Designing a nanobody against a Helicobacter pylori repeat protein

How can a binder grip a helical surface where aromatic and small nonpolar side chains lie among lysines and glutamates? Its loops must cover the greasy patches while leaving the charges paired or exposed to water. The target here is a tetratricopeptide repeat protein from Helicobacter pylori, possibly just one domain of it. All structures and binding effects described are computed, not measured.

Target sequence: MAEQDSKELILSGITIYTDKNSTRAKKYFEKACGLNDADGCIILREIYSKAITRENARESIKKALEHTATAKACKLNDAEKCKKLAEFYFKANDLKKTLEYYSKSCKLNDAKGCYALVALYNEGVAKDEKQMTESLKKACGLGLKEACDILKEQK

Starting nanobody: QVQLVESGGGSVQAGGSLRLSCAASGRGLSLYKFAWFRQAPGKERENVAVINWSSGSTYYAESVKGRFTISRDNAKNTVYLQMNSLKPEDTAVYYCAAGPSAFSDPVDEGFYMYWGQGTQVTVSS

Predicted complex (target, then binder):
């Protein structure tokens, strides 16, 4: 219910933005963000930072729609989409969500998702040496040679 | 934490060669890709070459293919960029960068967490 309503708010905001009423469009994204829709919050942050302007609105909104589709696919347990979602949050400097979605990707048996968790633990995003080792072992067991090579080095 | 220190920059005539070095230190280097980026005056920073530390696999920007070679020496924890047949348009500050090898886009600087201070390369015509 809330996710569907926030998605409609984002679509309405995009329509209004392309119709050159950015002030009114912003209010739709504000409502979506207030419903905890990450896409609405991301669009607002990019507008406030001037990353989305009238000149780049078409491309920026296209990216937001692709992000929404990726998030939906991850919710439906598409491991590759969960990995893509984690990469999106990494570039947005949201390391908490980055960890969350790589964790889901790994639970869904994406070897590269498990390997990315190892990298996040190595950076101290979360402190769990046991989980770091288990994620590395899982990535190796799923066929990722790089993970297996690292395990050999640890003995 | 990974620390990166570049060296080997300098001035050279067109057609000449230079070798850049990037000394890496830190924990878990085998978890990283290493890359060279460059930034010419007034331009956006761009990827030049990437090497995966663990596998040794490489990537090159089209503008440098056949002229530049990225490599690494495990014993010295050092990444190299051998630059041959240099052109004036190769003039730039060259940066060594490192980011987790698990991330999929090797040319996107947003996936690189650690950066050196840069070394100047100047190619005179």
């Amino acid at each position: 219910m809330a996710e569907q309503d926030s998605k409609e708010l984002i679509l309405s905001g995009i329509t209004i933005y392309t119709d050159k009423n950015s002030t009114r469009a912003k209010k739709y994204f504000e409502k979506a963000c207030g419903l905890n829709d990450a896409d609405g919050c991301i669009i607002l942050r990019e507008i406030y930072s001037k990353a989305i302007t009238r000149e780049n609105a078409r491309e920026s909104i296209k990216k937001a729609l692709e992000h929404t589709a990726t998030a939906k696919a991850c919710k439906l347990n598409d491991a590759e989409k969960c990995k893509k979602l984690a990469e999106f949050y990494f570039k947005a400097n949201d390391l908490k969500k980055t960890l969350e979605y790589y964790s889901k990707s790994c639970k869904l048996n994406d070897a590269k998702g498990c390997y990315a968790l190892v990298a996040l633990y190595n950076e101290g995003v979360a402190k769990d040496e046991k989980q770091m080792t288990e994620s590395l072992k899982k990535a190796c067991g799923l066929g990722l040679k790089e993970a297996c090579d690292i395990l050999k080095e640890q003995k | 934490q990974v620390q990166l220190v570049e060296s080997g920059g300098g001035s050279v005539q067109a057609g000449g060669s230079l070798r850049l070095s990037c000394a890496a230190s830190g924990r878990g280097l085998s978890l990283y890709k290493f890359a060279w980026f460059r930034q010419a005056p007034g331009k956006e920073r761009e990827n030049v070459a990437v090497i995966n530390w663990s596998s040794g696999s490489t990537y090159y920007a089209e503008s440098v293919k056949g002229r530049f070679t990225i490599s690494r020496d495990n014993a010295k924890n050092t990444v190299y960029l051998q630059m041959n047949s240099l052109k004036p348009e190769d003039t730039a500050v060259y940066y060594c960068a490192a980011g987790p090898s698990a991330f999929s886009d090797p040319v996107d600087e947003g996936f690189y967490m650690y950066w050196g201070q840069g070394t100047q390369v100047t190619v005179s015509s």

Numbering runs sequentially along each chain rather than by an antibody scheme. Every substitution is in the nanobody, and each variant is built on and compared with the incumbent, the best design so far.

R27N, in CDR1, is predicted to be neutral. The arginine only grazes target N122 and E129, and asparagine still grazes N122, so there seems little to lose. The starting design remains the incumbent.

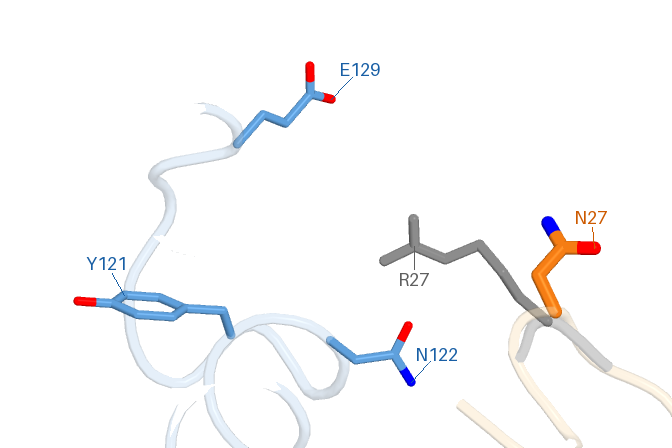
R27N beside target Y121, N122 and E129, with the old side chain gray, the new one orange and target residues blue. The close-ups each come from a single predicted structure, whose polar contacts are dashed; the text goes by what most predictions agree on, which may be fewer bonds.

N52L, in CDR2, is predicted to be tolerated and is not kept. Leucine cannot make the asparagine's hydrogen bond to target E146 and finds no lasting partner. That bond may be dispensable, or offset by new packing from binder Y32 and F103.

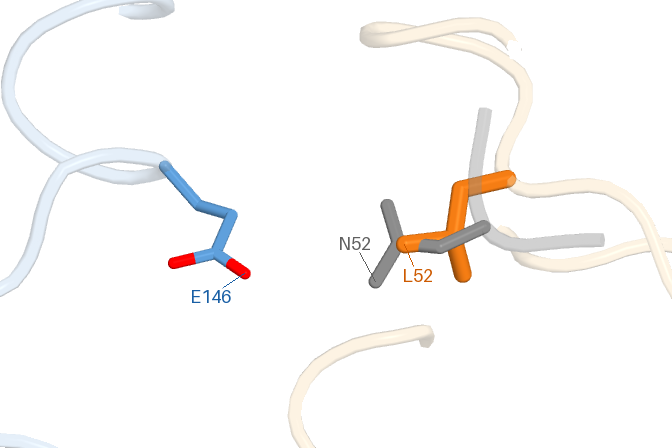
N52L near target E146.

S104A, in CDR3, is predicted to be harmless, leaving the incumbent in place. Serine bonds to target E87 through both hydroxyl and backbone, whereas alanine merely brushes it. These hydrogen bonds may be worth little more than bonds to water.

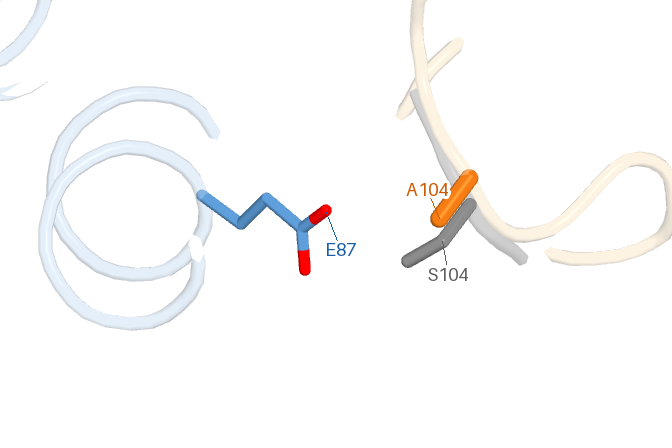
S104A near target E87.

F111D, in CDR3, is predicted to be severely damaging and is discarded. Phenylalanine lies against target E87, F90 and K91; with aspartate, the complex cannot be modelled reliably. Losing nonpolar cover and putting a negative charge beside E87 are plausible causes.

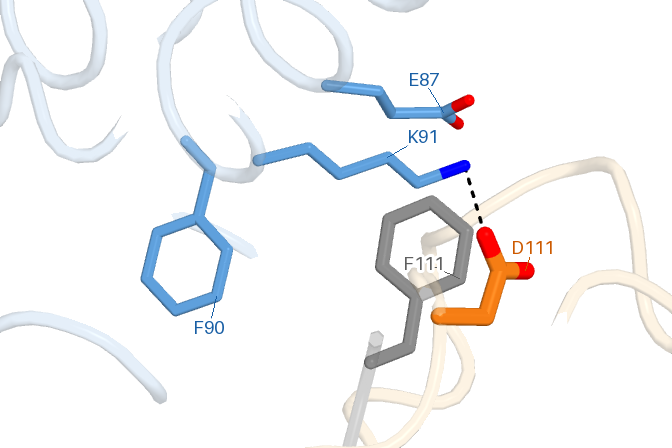
F111D with target E87, F90 and K91.

With S101Y and G110I together in CDR3, predicted binding is far weaker, and the pair is dropped. The serine hydrogen-bonds to target Y115, and the glycine skims F90 and K91. Both replacements add bulk, but the variant's placement is too uncertain to show what either does.

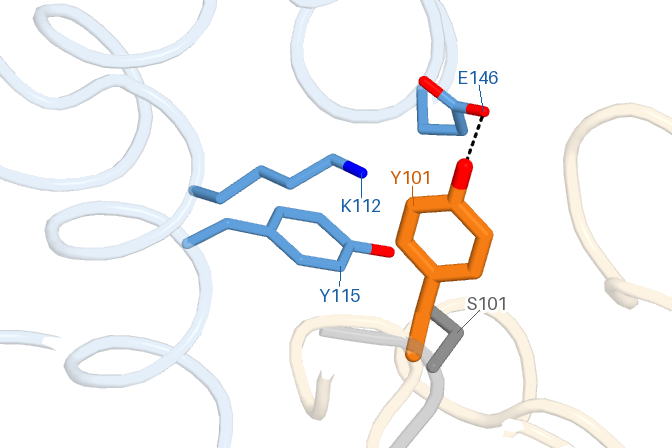
S101Y with target K112, Y115 and E146.

S30T, in CDR1, leaves predicted binding about the same and is set aside. Both side chains sit at the fringe of target Y115, I150 and E153. Binder Y32 loses its hydrogen bond to target N122, with no evident cost.

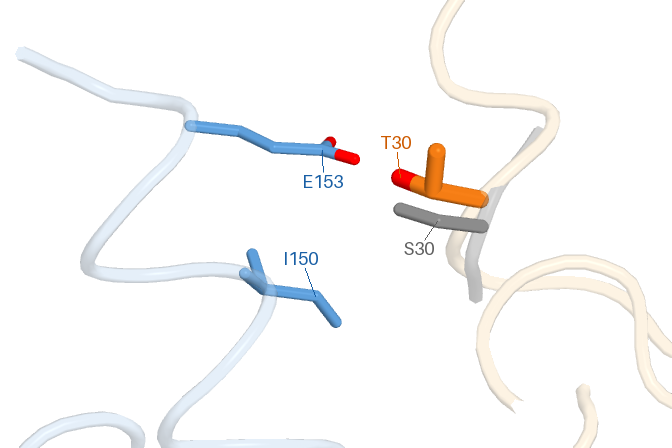
S30T near target I150 and E153.

S30F in CDR1 with S55N in CDR2 is predicted to be neutral, so neither is kept. The new ring rests on target I150, but binder L31 lets go of that residue, which suggests an exchange rather than a gain. Position 55 loses its faint contact with target E146.

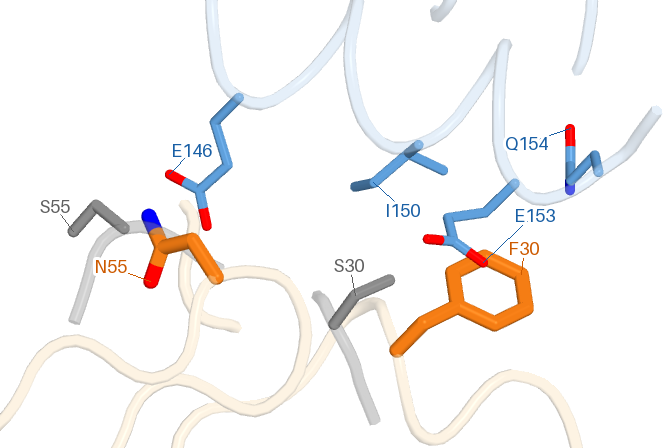
S30F and S55N with target E146, I150, E153 and Q154.

F111L, in CDR3, is predicted to be advantageous and becomes the incumbent. Leucine stays against target E87 and K91, probably along their hydrocarbon stems, but leaves F90. Binder F103 gains target A116, while binder S101 loses its bond to Y115. A smaller nonpolar side chain may let the loop settle better.

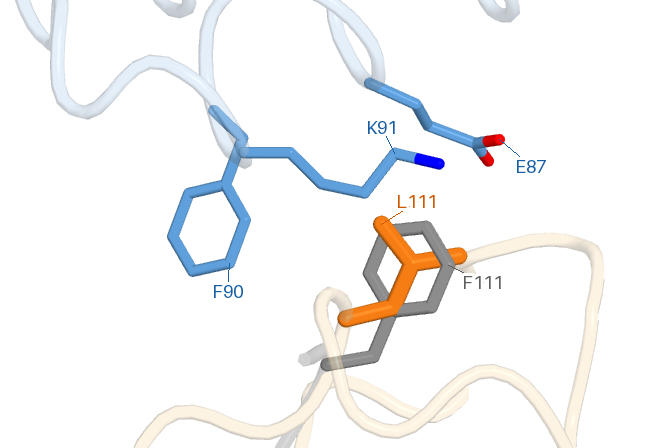
F111L with target E87, F90 and K91.

F103L with G110I, both in CDR3, is computed to be unfavorable and is rejected. Leucine retains the phenylalanine's contacts with target F90 and Y102 but misses A116, while isoleucine presses on K91. Binder L31 also comes away from target Y115 and V118. New hydrogen bonds from binder S30 and S101 apparently do not compensate, and this variant cannot apportion the blame.

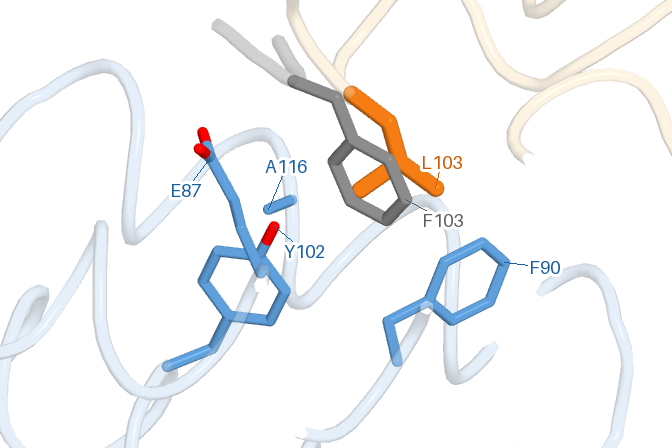
F103L with target E87, F90, Y102 and A116.

L111M with M113F, both in CDR3, is predicted to be deleterious, so the incumbent stands. Position 111 keeps target K91 but loses E87, while position 113 meets F90 and E123 as before. The lost contact or the stiffer, bulkier ring could be responsible.

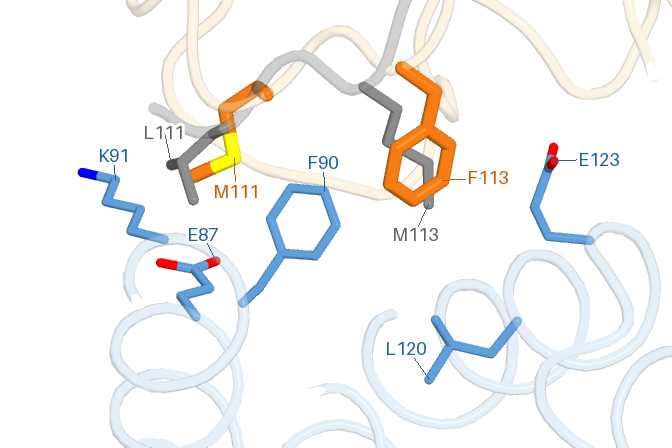
L111M and M113F with target E87, F90, K91, L120 and E123.

Y32T, in CDR1, is predicted to be harmful and is not retained. Tyrosine hydrogen-bonds to target N122 and E123, whereas the short threonine bonds to E146. Binder L31 shifts from target Y115, V118 and N122 to E123, suggesting that the tyrosine helps hold its loop in position.

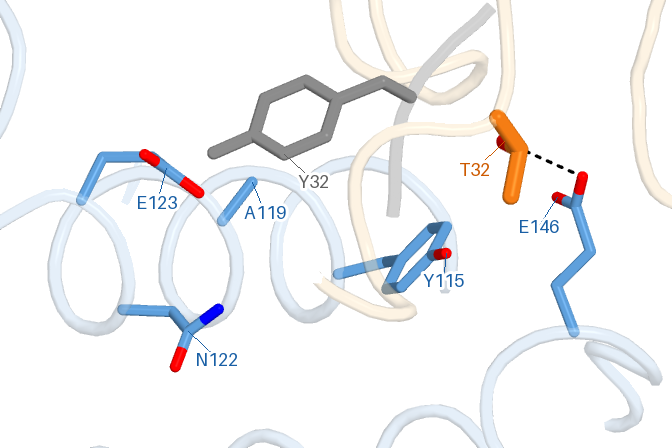
Y32T with target Y115, A119, N122, E123 and E146.

S55G in CDR2 with S104G in CDR3 is predicted to be tolerated, and the incumbent is unchanged. Position 55 gives up a marginal contact with target E146, and position 104 holds E87 by its backbone alone. Neither hydroxyl appears essential.

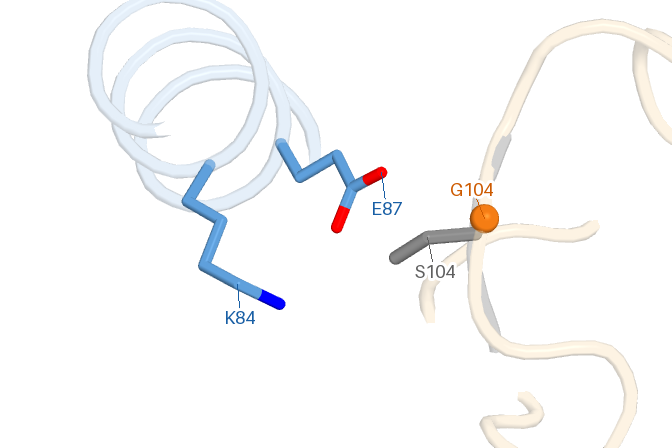
S104G with target K84 and E87.

G110I alone, in CDR3, is predicted to be strongly deleterious and is discarded. Isoleucine turns glycine's glancing approach into real contact with target K91, yet binder F103 loses A116. Glycine may permit a backbone shape that a branched residue resists. This substitution could therefore account for the losses in both earlier pairs containing it.

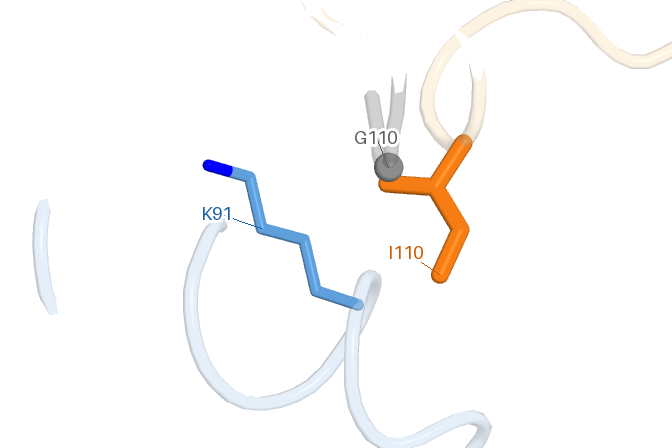
G110I beside target K91.

P100F, in CDR3, is predicted to be beneficial and joins F111L in the incumbent. Proline covers only target A119, while the ring also reaches L120 and E123, likely burying more nonpolar surface. Binder F103 trades target A116 for E87, so its A116 contact is evidently not required.

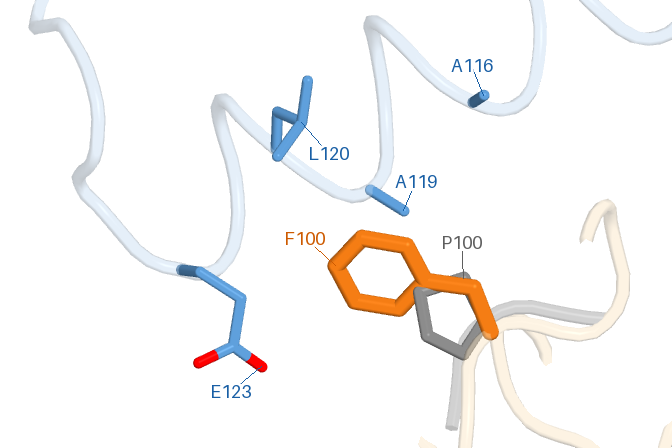
P100F with target A116, A119, L120 and E123.

Predicted binding is weaker for S104R with G110T, both in CDR3, and neither is carried forward. Arginine keeps the backbone bond to target E87 and forms a salt bridge with E80, but forfeits serine's side-chain bonds to K84 and E87. Threonine, like glycine, only skims F90 and K91. Another branched residue at 110 is suspect, though the effects are not separated.

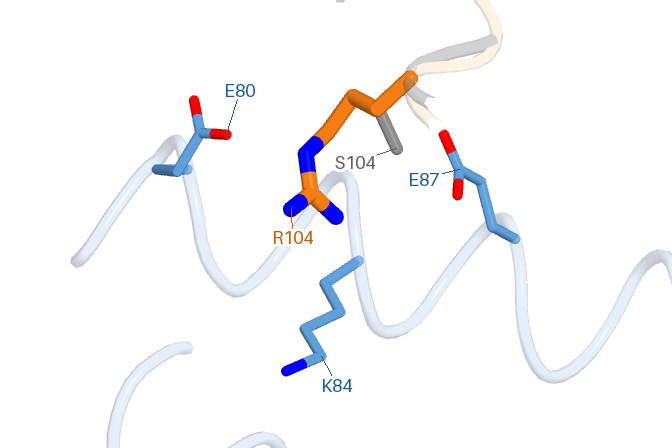
S104R with target E80, K84 and E87.

S55T, in CDR2, is predicted to be harmless and is not adopted. Threonine sits more firmly against target E146 than serine does, and binder A102 gains target K112. These added contacts bring no clear predicted benefit.

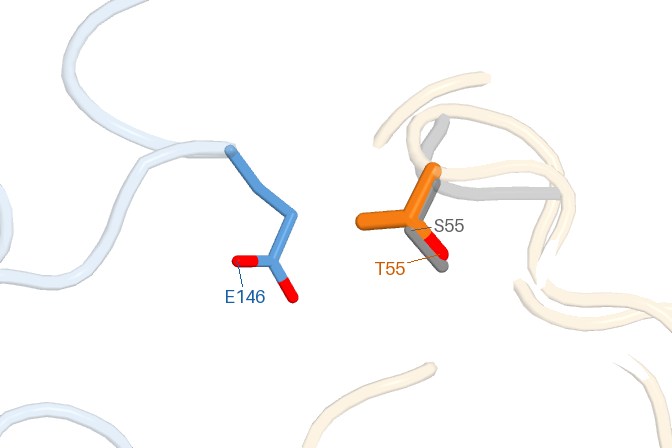
S55T beside target E146.

N52G in CDR2 with S101K in CDR3 is computed to be favorable and becomes the incumbent. Glycine surrenders the hydrogen bond to target E146, but lysine, reaching where serine made only slight contact, lies along Y115 and E146 and forms a salt bridge with the glutamate. Binder W53 gains target K112 and Y115, and binder R27 bonds to the backbone of target N122. Charge pairing and room freed by glycine may both contribute; neither substitution is tested alone.

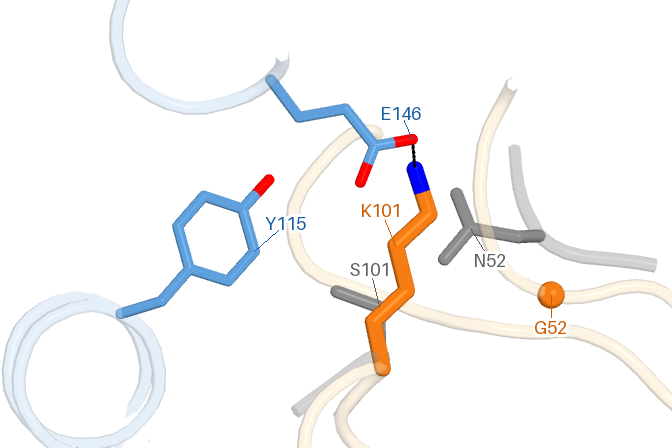
N52G and S101K with target Y115 and E146.

The best design overall carries N52G, P100F, S101K and F111L. Its interface is modelled with confidence, and its predicted binding is far stronger than that of the starting nanobody.

Final nanobody: QVQLVESGGGSVQAGGSLRLSCAASGRGLSLYKFAWFRQAPGKERENVAVIGWSSGSTYYAESVKGRFTISRDNAKNTVYLQMNSLKPEDTAVYYCAAGFKAFSDPVDEGLYMYWGQGTQVTVSS

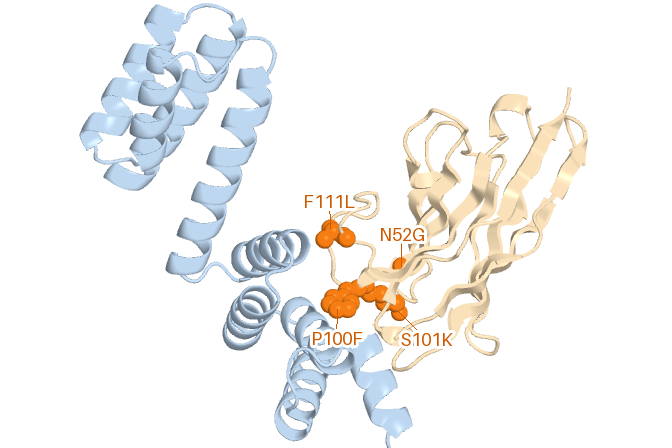
The final complex, with the target pale blue, the binder pale orange and side chains that differ from the start as orange spheres.

The predictions favor a nonpolar CDR3 core: an aromatic ring at binder position 100 over target A119 and L120, and leucine at 111 against E87 and K91. Binder F103 and M113 flank target F90 and are reasonable to keep, although each is changed only within a pair. In CDR1, the models favor tyrosine at 32 reaching target N122 and E123, with L31 seated on Y115 and V118.

Around that core, they favor lysine at binder 101 facing target E146, together with glycine at 52. Binder D108 pairs with target K91 and binder Y114 with E123, though neither is tested. Binder positions 27, 30 and 55 look permissive, and 104 accepts small residues. The predictions argue against aspartate at 111, shortening Y32 to threonine, and replacing G110 with a branched side chain, even one that makes a new contact.